Interviewer: The target is a stress-response A/B barrel domain-containing protein from Chaetothyriales: MAPKYIKRVTLFKIPNEEDIDAVLAQYDILRKTAQKDGASYIVANEARRIENAAEERSQGYTLISITTFNSKEDYNYYDKQCSAHAKLRDFAATRRTGVAVLQLESDLGVGP

The starting binder is a nanobody, numbered sequentially along its chain: EVQLVESGGGLVQAGGSLRLFCAASGFTFSNYYMAWLRQAPGKRREWVALITTSDYTKYAKSVKDRFTISRDNAKNTVSLQMNSLKPEDTAIYFCAKVDYDDYDHVDSWGQGTQVTVSS

The predicted pose of the binder on its target:
């Protein structure tokens, strides 16, 4: 049976270019510091500028983050309890004008 | 049951100051952003100030540098220090519970407290 992952896709509308860079730097900190019970629990995180942000169909989104977890429990911990994530979320909240958060199950790995 | 109770409103002369308070109960206060909204007669309700769970703040342009929002997670309270008040600040002020998960929409608000600024 293939392993199941939970993936979180977060899209931000961050209009200021310097703020996009600042939030990307917060994702670097998140990847290094996020812990559950004293251990790393995030399978993978990739955060990037959205290359087609100037197009109308990107709807003003300028930053994307894709985060992978081993379980729904770890997703819920990230969402509600993880202090590293709370710092990033709150940092972004005063700089963004919009956000979308999408959750999905995936049986595709994240590889190196 | 979510309860948000505002206090501290009143009549003040232009240039004066007031401090509003909000007591919150019925939810895990530290898990929510909190905000102040206001509504002048005949106008739409507008946001005034927002404070995150980590005390980052955001202000409407019209009140920036004059108003300060703060929170005390141990006492489940939010306050709004309002300095250099103008007649245009006359409104009912509402304390609001804001869900950070999606679009910063307001989940609930209190009954409000009247602020009247006279010339």

Where does it sit?

Designer: On a mostly helical patch between target D79 and R96. The binder's CDR1 and CDR2 loops surround target D90, while CDR3 reaches the charged residues nearby. All structures and binding effects here come from prediction, not from laboratory tests.

Interviewer: Each candidate builds on the best design so far, the parent. Take Y33F+S54A+T57Y+D102S. Y33 and S54 hydrogen-bond to target D90, T57 grazes target T94, and D102 has no steady partner. Does it hold on more tightly?

Designer: Seemingly not; its predicted grip loosens, and no reliable pose emerges. Removing hydroxyls that bond to the target's carboxylate is a plausible cause.

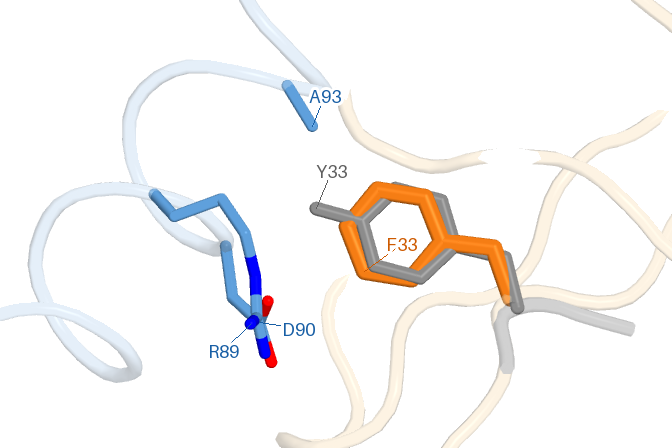
Y33F beside target R89, D90 and A93, with the old side chain gray, the new one orange and target residues blue. These views use one predicted model apiece and draw its polar contacts as dashes; the description keeps to bonds found in a majority of the models.

Interviewer: T53 hydrogen-bonds to target R89 and, like S54, to target D90. Y100 rests against target R89, and D104 pairs with target R96. If I introduce T53I+S54N+Y100E+D104F, does binding go down?

Designer: Yes, predicted binding drops. The placement is uncertain, but isoleucine cannot make threonine's side-chain hydrogen bonds, which may contribute.

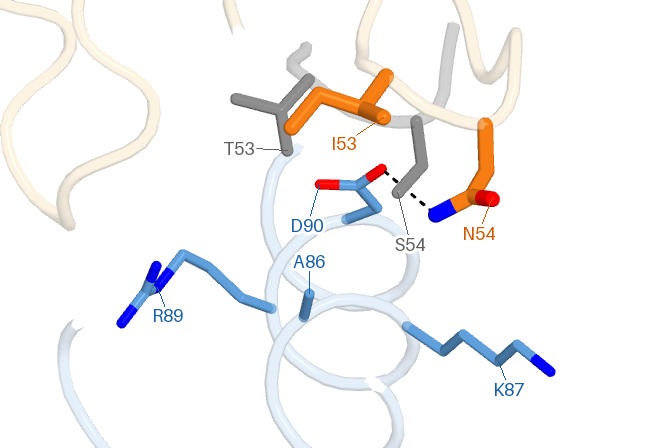
S54N and T53I near target A86, K87, R89 and D90.

Interviewer: Y33F+S54K+T57S again changes partners of target D90 and T94. Does that make a weaker binder?

Designer: Yes, weaker in the prediction, with no settled pose. Lysine could pair with aspartate, but may be too long to replace serine here.

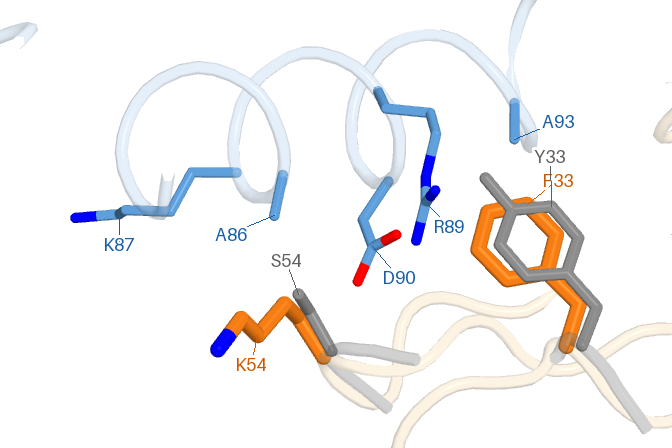
Y33F and S54K near target K87, R89, D90 and A93.

Interviewer: T52 bonds to target D90, K58 lies against target T94, and D101 forms a salt bridge with target K80. Is T52E+K58S+D101G predicted to be better?

Designer: No, far worse, with no dependable pose. Glutamate probably repels target D90, and glycine gives up the salt bridge.

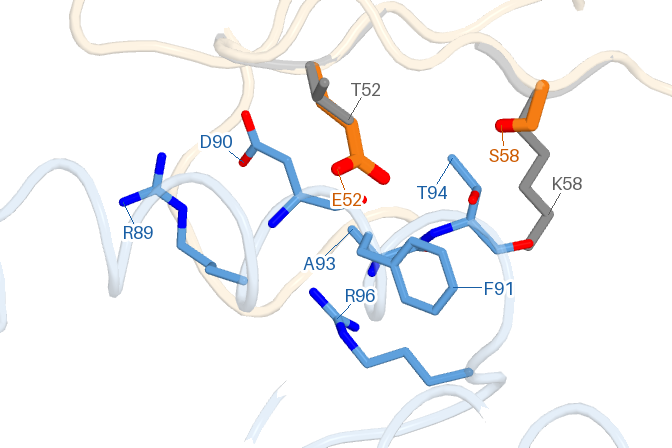
T52E and K58S overlaid on the parent's pose, near target D90 and T94.

Interviewer: K58F+Y100S+D104F replaces the partners of target T94, R89 and R96. Is the hold tighter?

Designer: Seemingly not; the modelled grip loosens sharply. Without a trustworthy pose, the contacts cannot say which mutation is responsible.

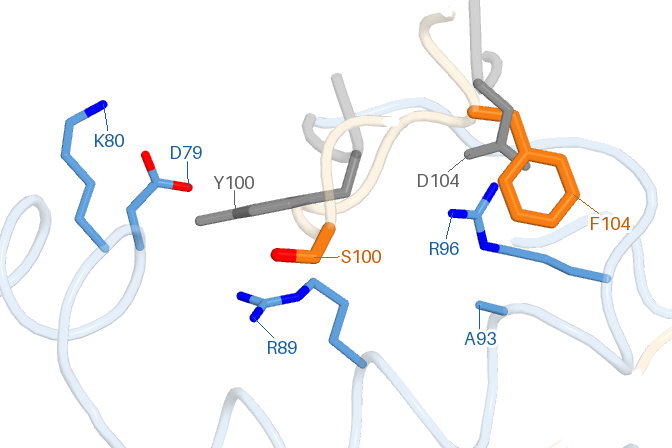
Y100S and D104F near target R89, A93 and R96.

Interviewer: T53I+S54D+Y100G+D104F alters contacts with target R89, D90 and R96. Does binding go down?

Designer: Yes, it is predicted to drop steeply. The geometry is unresolved, but I suspect the new aspartate repels target D90, while glycine removes packing and loosens CDR3.

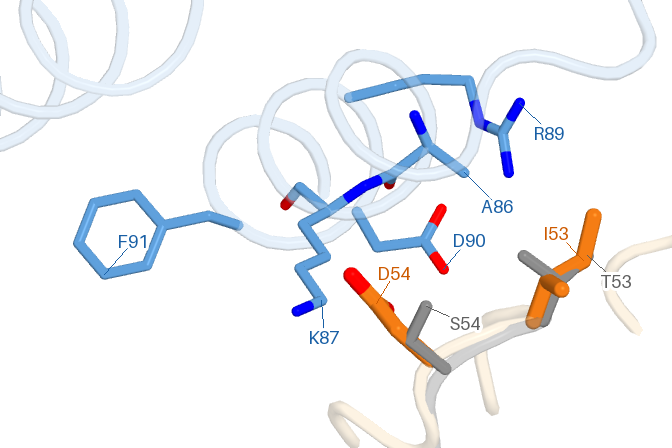
S54D and T53I overlaid on the parent's pose, near target R89 and D90.

Interviewer: T52, Y100 and D101 meet target D90, R89 and K80 respectively, while D102 is free. Might T52H+Y100W+D101Y+D102M be weaker?

Designer: Yes, much weaker as computed, with no clear placement. The larger rings may crowd the site, and tyrosine cannot keep the salt bridge.

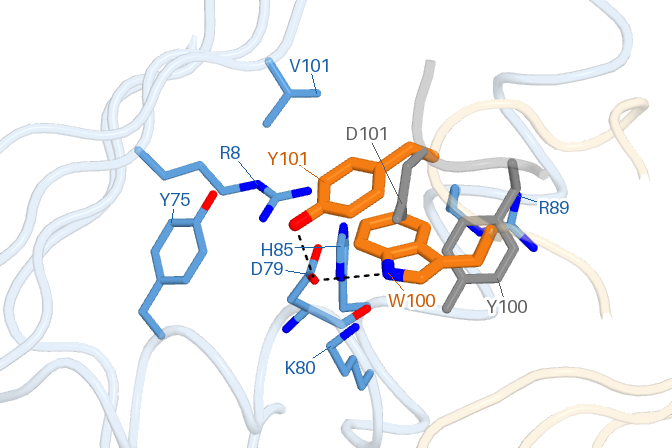
Y100W and D101Y near target D79, K80 and R89.

Interviewer: T53I+K58F+Y100G changes residues touching target R89, D90 and T94. Is it predicted to bind better?

Designer: No, far worse. No convincing pose forms, perhaps because hydrogen bonds and aromatic packing disappear together.

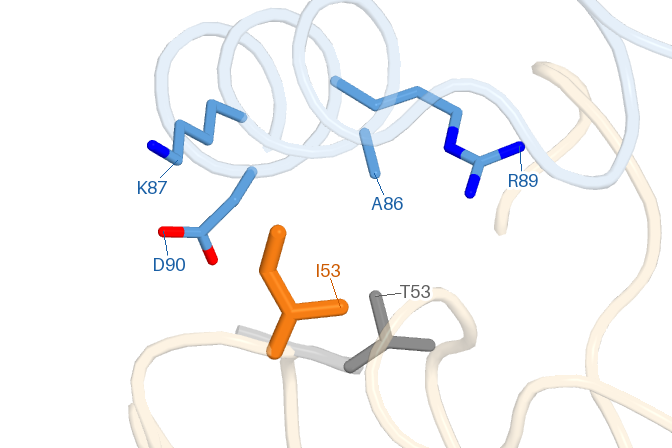
T53I near target A86, K87, R89 and D90.

Interviewer: Y33H+T53Y+D104P replaces hydrogen-bond partners of target D90 and the salt bridge to target R96. Does it grip more tightly?

Designer: Seemingly not; the predicted hold is far looser and the pose uncertain. Histidine may fall short of target D90, while tyrosine may overfill threonine's space.

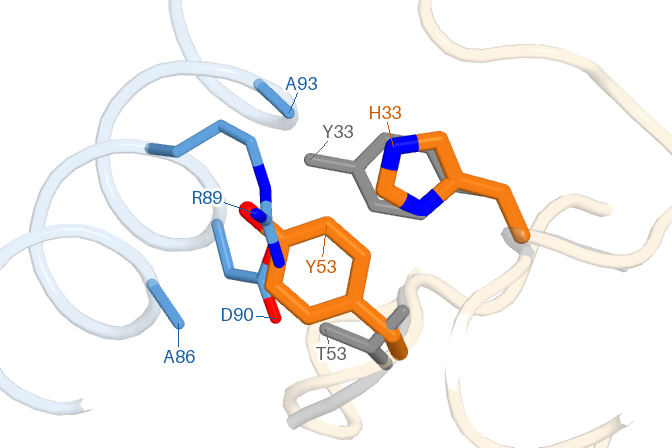
T53Y and Y33H overlaid on the parent's pose, near target R89, D90 and A93.

Interviewer: If I introduce Y33W+T53V+Y100P, at residues contacting target R89, D90 and A93, does binding fall?

Designer: Yes, computed binding falls, and the new contacts are unclear. Valine keeps threonine's shape without its hydroxyl, so lost hydrogen bonding is one possible reason.

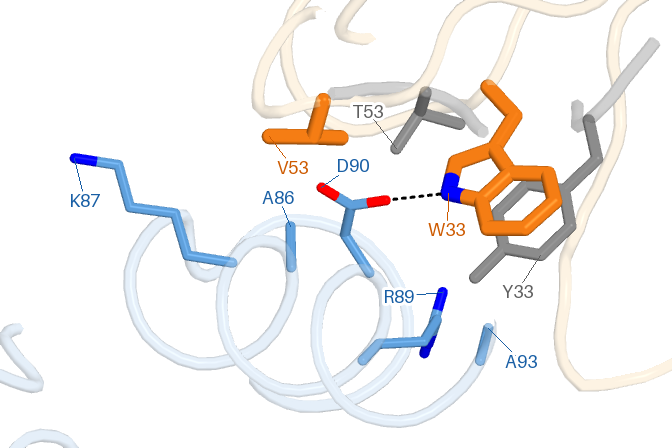
Y33W and T53V near target R89, D90 and A93.

Interviewer: N31 has no steady contact, T53 bonds to target R89 and D90, and K58 meets target T94. Is N31K+T53I+K58F weaker?

Designer: Yes, predicted to be much weaker, with no reliable pose. Both candidates combining T53I and K58F fare very poorly, suggesting that hydrophobic replacements suit this stretch badly.

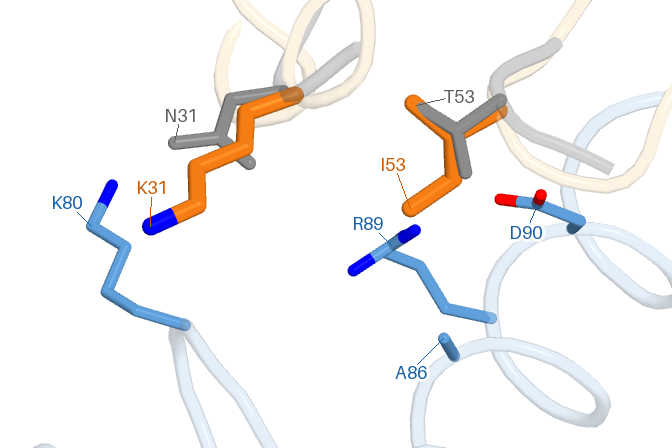
T53I and N31K overlaid on the parent's pose, near target K80, A86, R89 and D90.

Interviewer: In N31K+D55G+Y100T+D104F, N31 and D55 have no steady partners, Y100 leans on target R89, and D104 pairs with target R96. Is it predicted to be better?

Designer: Yes, predicted better, and it becomes the parent with all four mutations. T100 makes a backbone hydrogen bond to target R89, and F104 settles against target A93. K31 and G55 make no steady contact.

Binder D102 gains salt bridges with target R8 and R89, plus a backbone bond to target R96. Engaging these arginines may outweigh the hydrogen bonds lost from T52 to target D90 and from T53 to target R89.

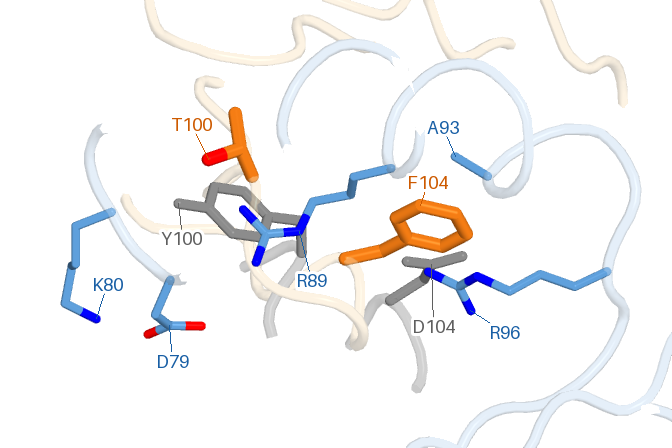
Y100T and D104F near target R89, A93 and R96.

Interviewer: G55D+T100Y+F104D keeps only N31K, reverting the free G55 and those new partners of target R89 and A93. Is the hold tighter?

Designer: Seemingly not; the modelled grip loosens. The pose shifts, with Y100 against target R89 and making a backbone bond to target R96, which Y103 also touches. D104 only brushes target T97. The likely costs are that D102 loses its arginine contacts and D101 approaches the like-charged target D79.

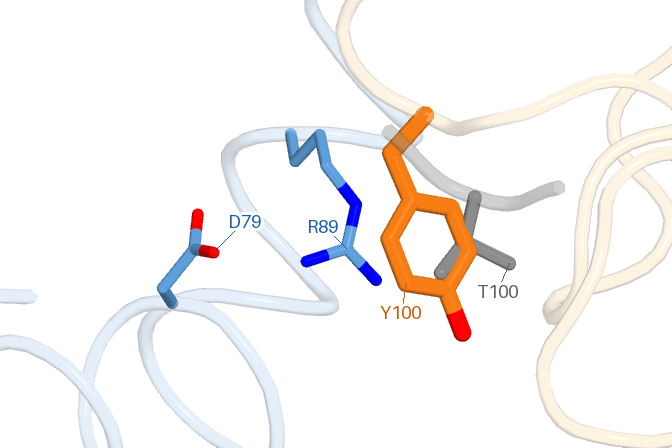
T100Y near target D79 and R89.

Interviewer: S54 bonds to target D90, K58 touches target T94 and the backbone of target R96, and T100 bonds to target R89. Does S54N+K58F+T100E lower binding?

Designer: Yes, predicted binding plunges, leaving no dependable pose. Phenylalanine cannot supply lysine's hydrogen bond, and asparagine may fit serine's place poorly.

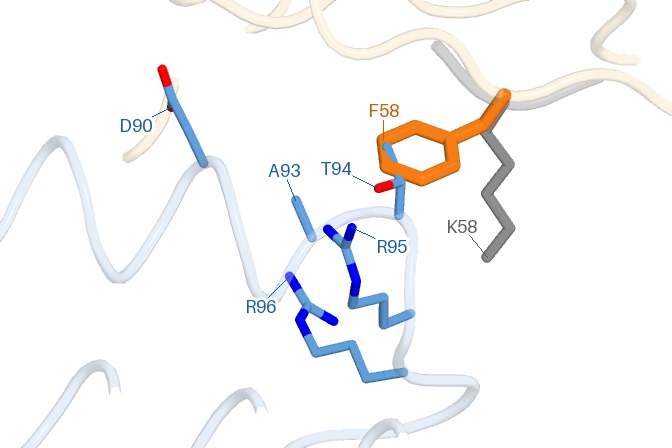
K58F overlaid on the parent's pose, near target T94, R95 and R96.

Interviewer: T52 rests on target D90, T57 skims target T94, and D102 engages the arginines and target V99 and V101. Would T52N+T57E+D102W be weaker?

Designer: Yes, far weaker by prediction. The placement is unresolved, but bulky, neutral tryptophan cannot keep those salt bridges, which probably matters.

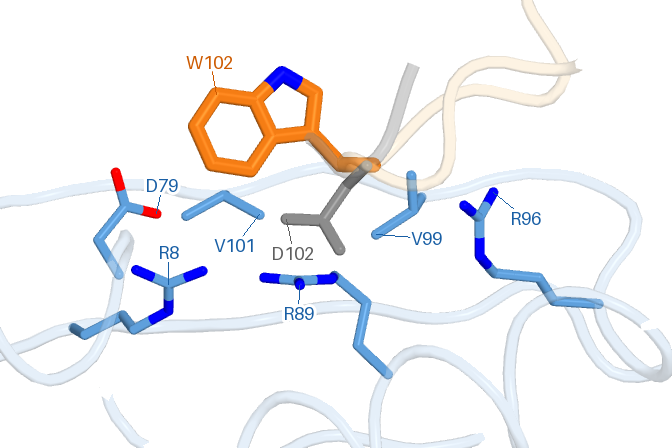
D102W near target R8, R89, R96, V99 and V101.

Interviewer: G55D+T100F+F104P changes the free G55 and the partners of target R89 and A93. Is it predicted to be the better binder?

Designer: Yes, far better, and it becomes the parent. The pose shifts and F100 lies against target R89, while D55 and P104 have no steady partners. D102 loses its arginine contacts, but Y33 and T53 gain hydrogen bonds to target R89, and T52 regains its bond to target D90.

Phenylalanine offers arginine a flat face, and proline may stiffen CDR3 favorably. Only positions 100 and 104 distinguish this from the reverted candidate, so the advantage lies there, though their effects cannot be separated.

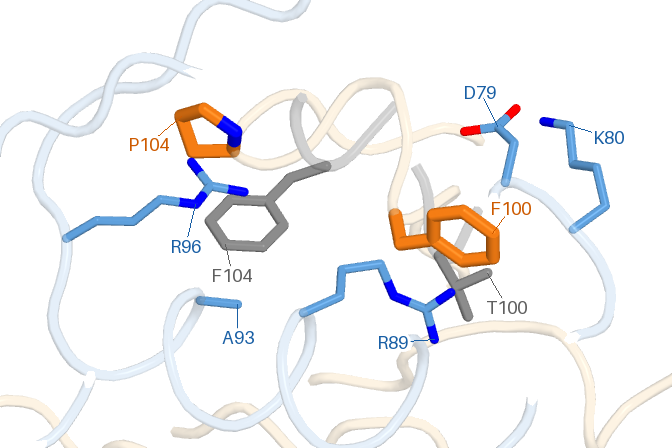
T100F and F104P near target R89, A93 and R96.

Interviewer: S54 bonds to target D90, Y56 covers target D90 and F91, F100 meets target R89, and Y103 touches target A93 and R96. Does S54K+Y56F+F100L+Y103H hold more tightly?

Designer: Seemingly not; its predicted grip loosens greatly, with no clear pose. Lysine may disrupt the bonding around target D90 while the other mutations erode packing.

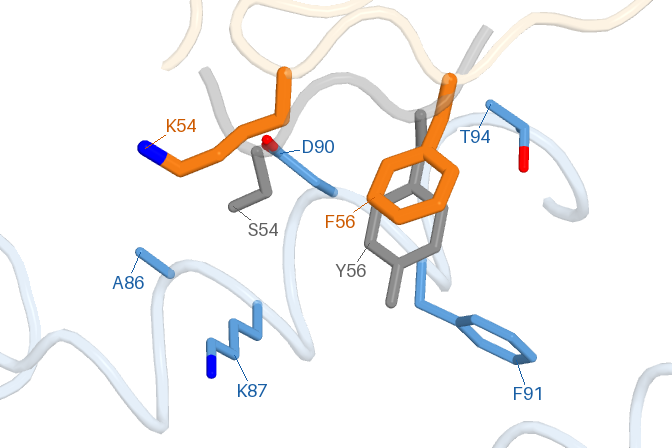
Y56F and S54K near target K87, D90, F91 and T94.

Interviewer: Which design comes out best overall?

Designer: The start plus N31K+Y100F+D104P, predicted to bind far better than the original, with moderate confidence in its interface: EVQLVESGGGLVQAGGSLRLFCAASGFTFSKYYMAWLRQAPGKRREWVALITTSDYTKYAKSVKDRFTISRDNAKNTVSLQMNSLKPEDTAIYFCAKVDFDDYPHVDSWGQGTQVTVSS

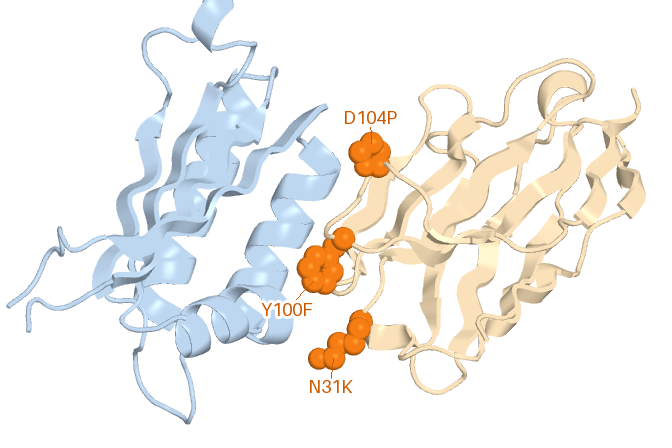
The final complex, with the target pale blue, the binder pale orange and the side chains of N31K, Y100F and D104P as orange spheres.

Interviewer: What does this target want from a binder?

Designer: The predictions favor hydroxyls around target D90, from binder Y33 and the small T52, T53 and S54, with Y33 and T53 also bonding to target R89. Packing surrounds that core: Y56 on target F91, K58 on target T94, F100 on target R89, and Y103 on target A93 and R96. D101 pairs with target K80, despite sitting near target D79.

The predicted gains involve changing CDR3 positions 100 and 104 together, best as phenylalanine and proline, and the starting salt bridge to target R96 appears dispensable. The predictions argue against bulky, charged or hydroxyl-free replacements around target D90, and against phenylalanine at binder position 58. Those mutations always come with others, so each warning is an inference.